The target was a PA2169 family four-helix-bundle protein from Cyclobacteriaceae.

Target sequence: MTHLEELTSTLNDLVLINNDRIEGYQNAIDSLEVQDADLKMLFAKMISNSRDHVSVLGDLILKAGGEIEEGTTASGKIFRSWMSIKSLFSGSDRTSILESCEGGEDAALKAYDMALSSDVEMNVGVRQALMDQRVSLSGDHNQVKKMRDLNKTLA

Starting binder sequence: MSRYYSFVLSLLIKQYNNILEVYKDQAKLLDDIKNGKSKYKLTPEEVEHAEKMLEKMKKKLKQLEKEIKEAKELIKEEAQ

Here is the predicted structure of the unmutated complex.
Amino acid sequence: MTHLEELTSTLNDLVLINNDRIEGYQNAIDSLEVQDADLKMLFAKMISNSRDHVSVLGDLILKAGGEIEEGTTASGKIFRSWMSIKSLFSGSDRTSILESCEGGEDAALKAYDMALSSDVEMNVGVRQALMDQRVSLSGDHNQVKKMRDLNKTLA
Amino acid sequence: MSRYYSFVLSLLIKQYNNILEVYKDQAKLLDDIKNGKSKYKLTPEEVEHAEKMLEKMKKKLKQLEKEIKEAKELIKEEAQ
Repeated sequence: MTHLEELTSTLNDLVLINNDRIEGYQNAIDSLEVQDADLKMLFAKMISNSRDHVSVLGDLILKAGGEIEEGTTASGKIFRSWMSIKSLFSGSDRTSILESCEGGEDAALKAYDMALSSDVEMNVGVRQALMDQRVSLSGDHNQVKKMRDLNKTLA
Repeated sequence: MSRYYSFVLSLLIKQYNNILEVYKDQAKLLDDIKNGKSKYKLTPEEVEHAEKMLEKMKKKLKQLEKEIKEAKELIKEEAQ
């Protein structure tokens, strides 16, 4: 596998992780009720952030001469599924939903850490883009955690 | 006792800052949705519930401000 093919494969793994994240948060929104509008707003922002990440990753893939993968399944090497979020929405406990989202955020951060620590050759611009996205995801992770803590405080 | 009140104060400030951050983030999200700056839409009933949640946060912040002030006064009294 060439250096460009390795880079493109790594970037596409991150595209698929972001697509899983979008689907997971959309499923959460679809399962929430009117009184959970605060969570719907937060999750919609998470979706918007991942769409921005996919856009940047897509540009990098095209510049490297690769093709952007579609769909929501990550490669078999580091796959994490947001499907467990769907199973927790039966009668929806806000704390359980937020804990599941927090777990999904952990998986997304781990995927970025693996990409950034890999032997794949990245120019400074590519590496900076991944670091910026990792910082953004870390902030999103903190927002989910703080909302969970708030939910326990207000209960 | 001074060490106890200082510990309590640190916990109250941490809780206050966490809630304030969520409040600011949620208030901005709601404002962006209501003013059409966000693509995401809420129904009028959902807006009402989001506003009720912001008010709950605001009340808790006011309660914490009082508790923080009280803790600071107790620390000051012990130092005298």

All structures and outcomes below were predicted by computation, and none was measured.

## Mutant 1

N18Q/Y40F altered the binder's Asn18, which lay against target Lys146 from helix 1, and loop residue Tyr40, which rested on target Ile29, Lys40 and Ala44. Predicted affinity was essentially unchanged, and the starting design remained the baseline. Gln18 had no stable contact, while Phe40 kept all three partners, suggesting that the tyrosine hydroxyl was dispensable.

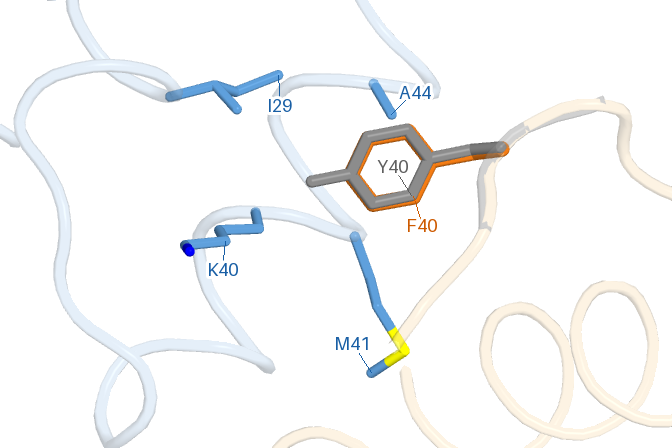
Y40F near target Ile29, Lys40, Met41 and Ala44, with the old side chain gray, the new one orange and target residues blue. Dashes in these pictures mark polar contacts in a single prediction; the discussion ignores those that don't recur across predictions.

## Mutant 2

In Q26W/L29E/I33W/M53K, the original Gln26 had hydrogen-bonded to the backbone of target Asp38 and touched Met147. Binder Leu29 and Ile33 had covered target Met41, and Met53, on helix 2, had met Asp38. The swaps were expected to reduce affinity sharply. No reliable complex emerged, possibly because two bulky rings and a new charge disrupted the packing around Met41.

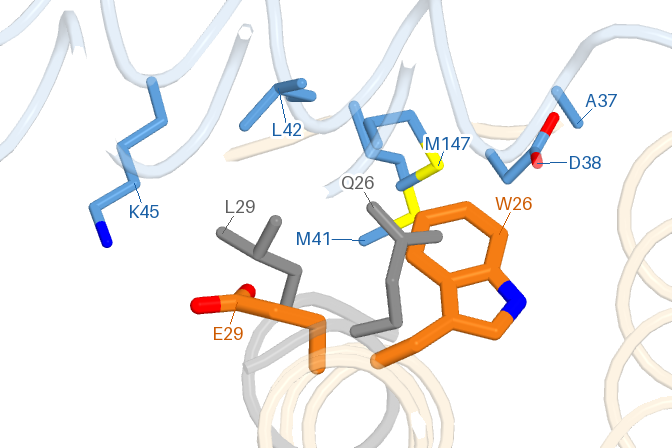
Q26W/L29E with target Asp38, Met41, Lys45 and Met147.

## Mutant 3

I19L/M53Q replaced the binder residues lying against target Leu150 and Asp38, respectively. Affinity was expected to fall. Leu19 still reached Leu150, but Gln53 only grazed Asp38, making lost packing at binder position 53 the likelier cause.

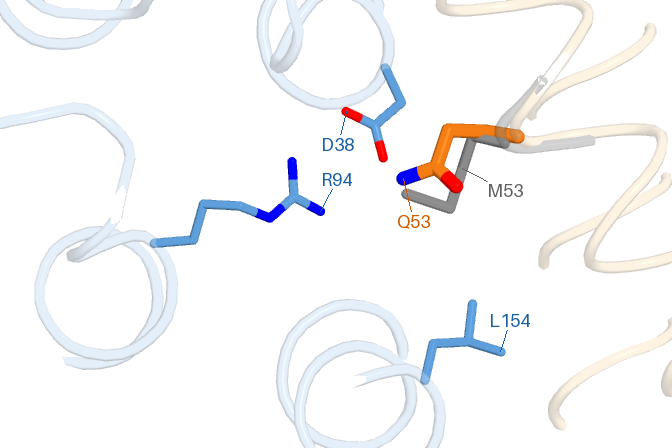
M53Q with target Asp38, Arg94 and Leu154.

## Mutant 4

D25H/Q26G/H49E/A50M changed binder Asp25 and Gln26, hydrogen-bond partners of target Gln143 and Asp38, along with His49, on target Val34 and Gln35, and Ala50, on target Met41. A large reduction in affinity was expected, and the binder could not be placed with confidence. Glycine lacks the side chain for Gln26's contacts and destabilizes helices, although any of the swaps could have contributed.

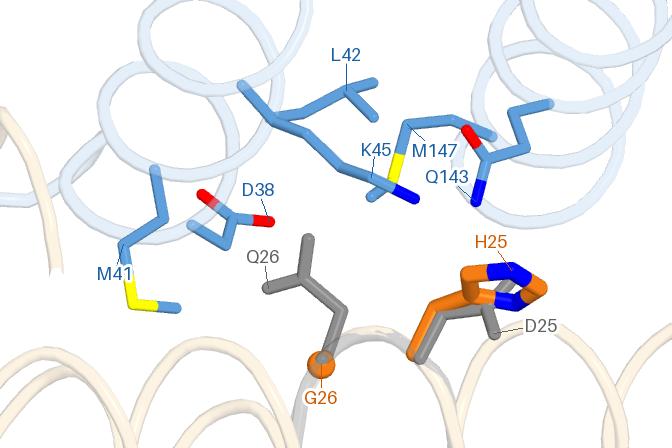
Q26G/D25H laid onto the baseline pose, with target Asp38, Met41, Gln143 and Met147.

## Mutant 5

E46Y/H49M acted on helix 2, where binder Glu46 formed a salt bridge with target Lys40 and His49 lay against target Val34 and Gln35. The pair was expected to reduce affinity. Tyr46 spread over target Glu33, Val34, Ala37 and Lys40 and hydrogen-bonded to the Val34 backbone, while Met49 traded Gln35 for Ala37. The added contacts may not have repaid the loss of the salt bridge.

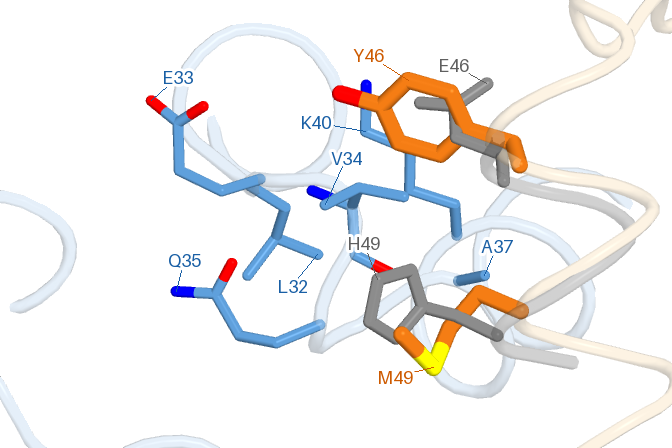
E46Y/H49M with target Glu33, Val34, Gln35, Ala37 and Lys40.

## Mutant 6

Q26L/L42R replaced the binder's glutamine beside target Asp38 and Met147 and its loop leucine on target Met41. Expected affinity dropped steeply, leaving no dependable pose. Leucine cannot make the glutamine's hydrogen bond, and arginine brought charge to a nonpolar contact, so either could have been responsible.

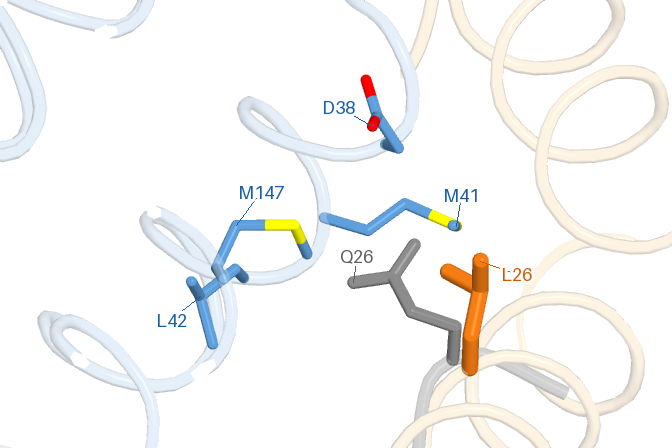
Q26L laid onto the baseline pose, with target Asp38, Met41, Leu42 and Met147.

## Mutant 7

D25E/Q26N lengthened the binder's partner for target Gln143 and shortened its partner for the target Asp38 backbone. These swaps were expected to reduce affinity. Glu25 gained a salt bridge with target Lys45, but both hydrogen bonds disappeared, as did packing between binder Glu21 and target Lys146. Asn26 only brushed target Asp38, Met41 and Met147, and was probably too short.

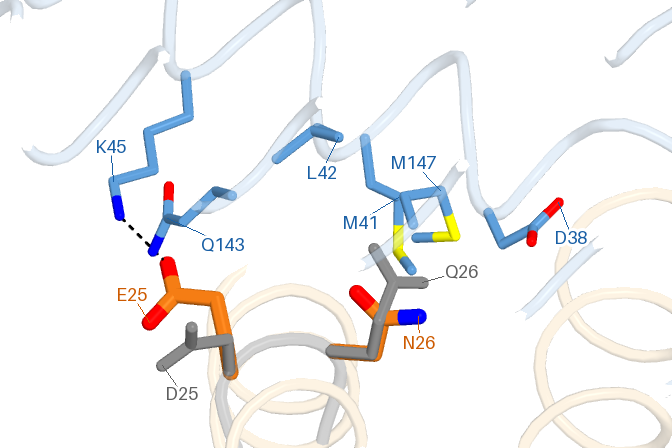
Q26N/D25E with target Asp38, Lys45, Gln143 and Met147.

## Mutant 8

V22D/L30I concerned binder Val22, nestled against target Lys146, Met147 and Leu150, and Leu30, on target Met41. The mutant was expected to reduce affinity greatly and yielded no trustworthy complex. Burying a carboxylate against methionine and leucine seemed the larger liability, though the branching of Ile30 might also have mattered.

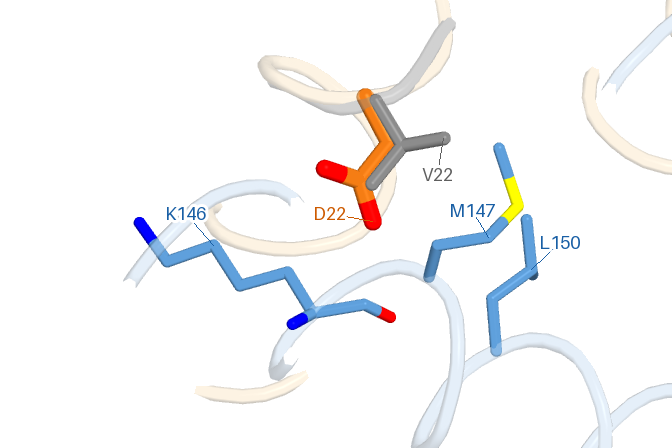
V22D laid onto the baseline pose, with target Lys146, Met147 and Leu150.

## Mutant 9

V22A/Y40F/E45D/K60A revisited binder Val22 and Tyr40 and shortened Glu45, on target Val34, and Lys60, which skimmed target Thr153 and Leu154. A large loss of affinity was expected. Phe40 kept its contacts, but Ala22 scarcely reached target Met147 and Leu150, and Asp45 and Ala60 made only glancing contacts. Thinner packing, particularly at binder position 22, was a plausible cause.

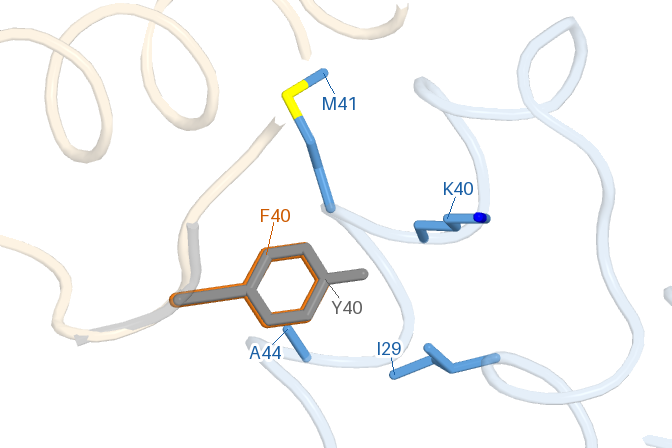
Y40F with target Ile29, Lys40, Met41 and Ala44.

## Mutant 10

E21Y/M53R replaced binder Glu21, salt-bridged to target Lys146, and Met53, beside target Asp38. Expected affinity stayed about level, so the baseline stood. Tyr21 lost the bridge but lay against target Gln143 and Lys146. Arg53 paired with Asp38, hydrogen-bonded to target Asn151 and touched Leu154, yet approached the like charge of target Arg94. Gains and losses may have cancelled.

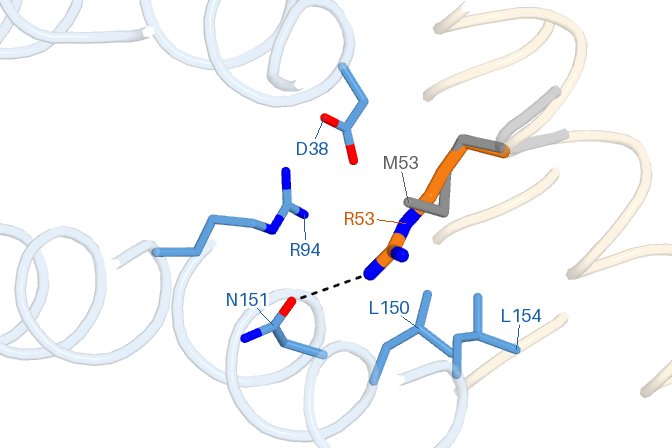
M53R with target Asp38, Arg94, Asn151 and Leu154.

## Mutant 11

D25E/Q26N/M53H/K56L combined the swaps of mutant 7 with changes to binder Met53, on target Asp38, and Lys56, at the edge of target Leu154. Affinity was expected to decline. His53 hydrogen-bonded to Asp38 and Glu25 paired with target Lys45, while Leu56 found no lasting partner. Asn26 again made little contact, and the new polar bonds apparently did not compensate.

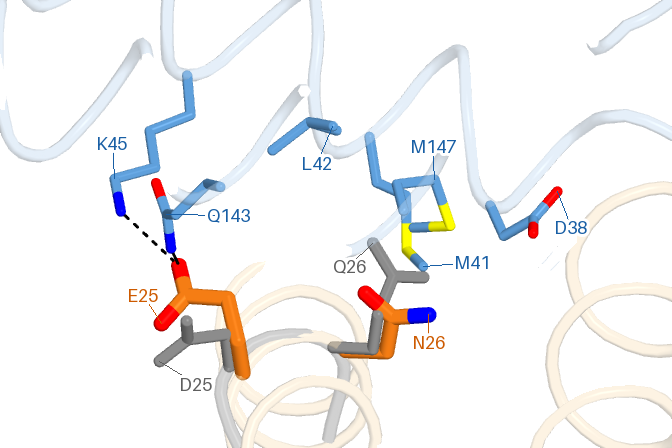
Q26N/D25E with target Asp38, Lys45, Gln143 and Met147.

## Mutant 12

L30M/Y40A/E46M/M53E altered the binder's contacts with target Met41 (Leu30), Ile29 and Ala44 (Tyr40), Lys40 (Tyr40 and Glu46) and Asp38 (Met53). The set was expected to reduce affinity severely, and its pose was uncertain. It removed a ring and a salt bridge and put an acid near Asp38, all plausible but inseparable costs.

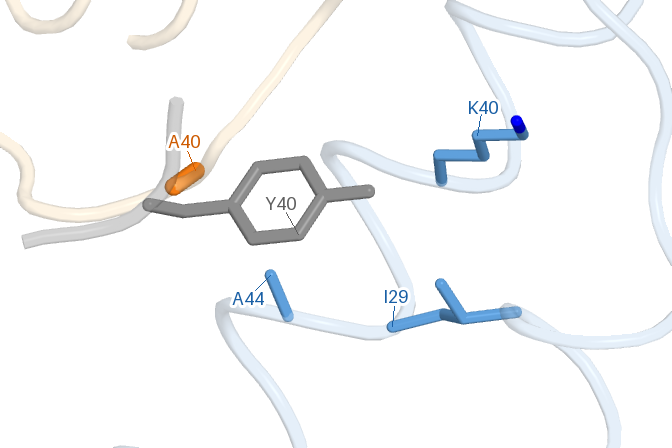
Y40A laid onto the baseline pose, with target Ile29, Lys40 and Ala44.

## Mutant 13

Y40F/H49Y exchanged the binder's rings on target Ile29, Lys40 and Ala44 and on target Val34 and Gln35. The pair was expected to enhance affinity and became the baseline. Both new residues kept the same partners, so the contacts alone did not explain the gain. Tyrosine's larger ring may have covered the target loop better, but H49Y was never tried alone.

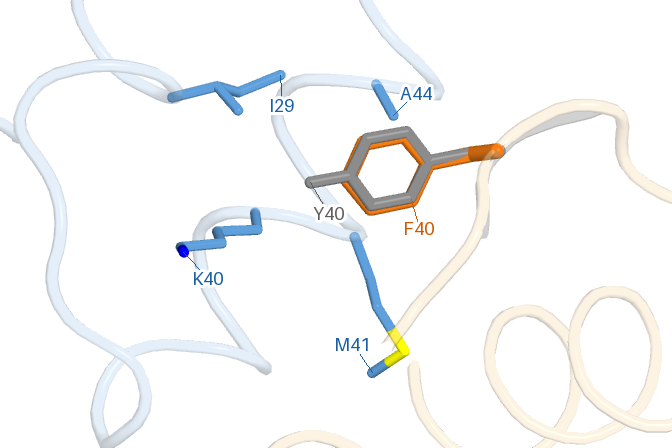
Y40F with target Ile29, Lys40, Met41 and Ala44.

## Mutant 14

E45K/E46T/A50I/K56R changed helix 2 of the new baseline, where Glu45 touched target Val34, Glu46 paired with target Lys40, Ala50 faced target Met41 and Lys56 lay on target Leu154. Much lower affinity was expected, with no credible docked structure. Losing two acids near Lys40 and crowding Met41 with isoleucine were possible reasons.

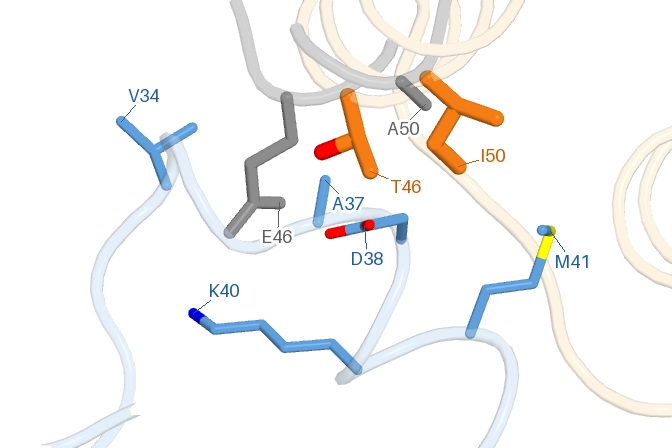
E46T/A50I with target Val34, Ala37, Lys40 and Met41.

## Mutant 15

N18S/F40K/Y49F/M53F replaced binder Asn18, on target Lys146, both newly adopted rings, on target Ile29 and Val34 among others, and Met53, on target Asp38. The swaps were expected to reduce affinity substantially, and no arrangement was predicted reliably. The binder's new lysine would have faced a nonpolar patch and the target's own Lys40, making it a likely but unproven cause.

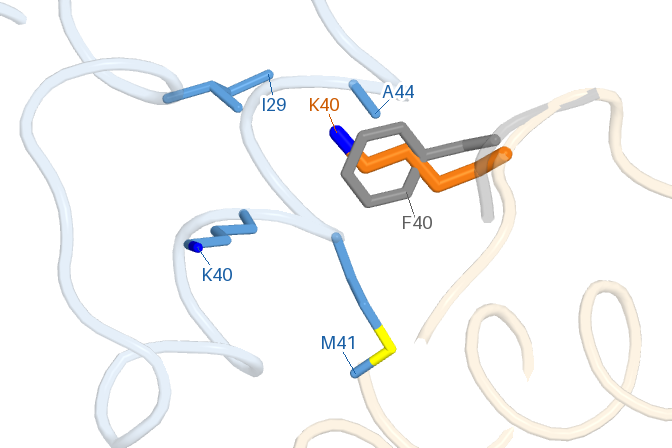
F40K laid onto the baseline pose, with target Ile29, Lys40 and Ala44.

## Mutant 16

L29A/I33Y shrank one binder residue on target Met41 and enlarged another; Leu29 had also reached target Lys45. A reduction in affinity was expected. Ala29 retained only Met41, and Tyr33 made no steady contact. Binder Phe40 left target Ile29 and Lys40 for Met41, while Lys41 and Leu42 of the same loop engaged target Lys40. The original aliphatic pair probably helped position that loop.

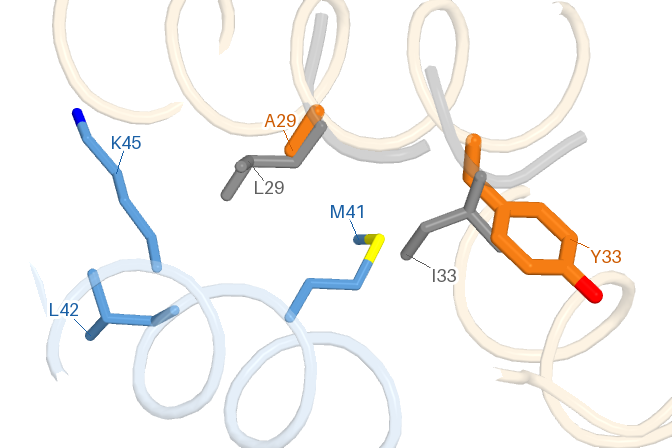
L29A/I33Y with target Met41, Leu42 and Lys45.

## Mutant 17

E21D/K39D/M53F/L74K changed binder Glu21, paired with target Lys146, Met53, on target Asp38, and Lys39 and Leu74, which had no stable target contacts. The combination was expected to enhance affinity and was carried forward. Asp21 preserved the salt bridge, Asp39 and Lys74 stayed clear of the target, and Phe53 extended from Asp38 to target Met147 and Leu150. This added nonpolar packing may explain the gain, although M53F was not isolated and had not rescued mutant 15.

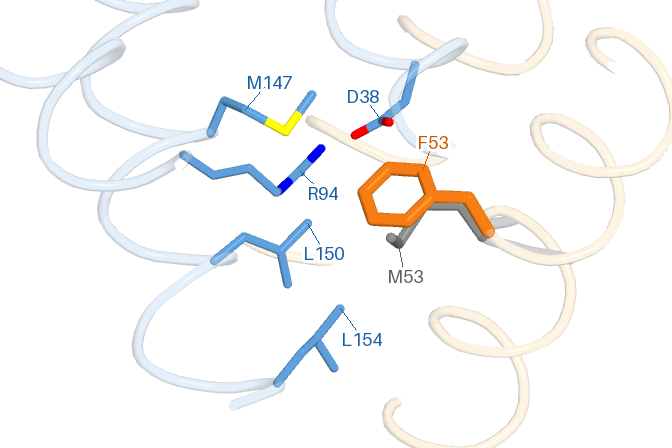
M53F with target Asp38, Met147, Leu150 and Leu154.

## Design preferences

The best design, mutant 17, carried E21D/K39D/Y40F/H49Y/M53F/L74K and had higher predicted affinity than the start.

Final binder sequence: MSRYYSFVLSLLIKQYNNILDVYKDQAKLLDDIKNGKSDFKLTPEEVEYAEKFLEKMKKKLKQLEKEIKEAKEKIKEEAQ

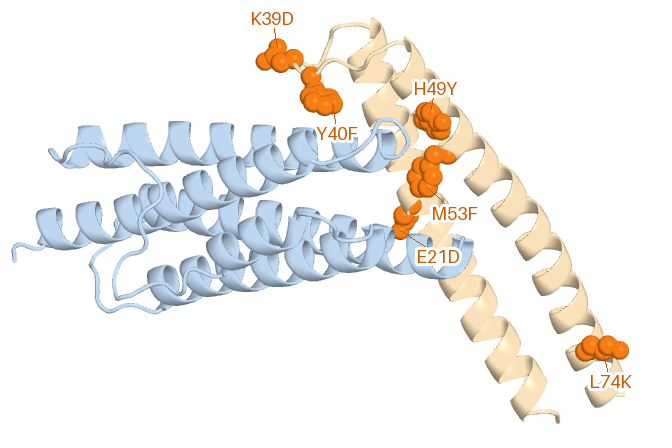
The final complex, with the target pale blue, the binder pale orange and side chains that differ from the start as orange spheres.

Because swaps always came in groups, the preferences at single positions remained inferences. The predictions favored nonpolar cover for two target patches. Met41 was surrounded by binder Leu29, Leu30, Ile33, Leu42 and a small Ala50, while Met147 and Leu150 were covered by binder Val22 and Phe53, with Ile19 and Met57 also on Leu150. Aromatic rings suited binder position 40, on target Ile29 and Ala44, and position 49, on target Val34 and Gln35.

Among polar contacts, the predictions favored binder Gln26 reaching the target Asp38 backbone, Asp25 bonding to target Gln143, and Glu46 pairing with target Lys40. An acid at binder position 21 paired with target Lys146 but appeared less essential.

The predictions disfavored mutants that replaced binder Gln26 or Glu46, shrank or charged Val22, Leu29 or the ring at position 40, or added bulk at positions 33 and 50. New hydrogen bonds and salt bridges did not by themselves raise expected affinity, and both improved designs kept the existing salt bridges while changing the aromatic packing.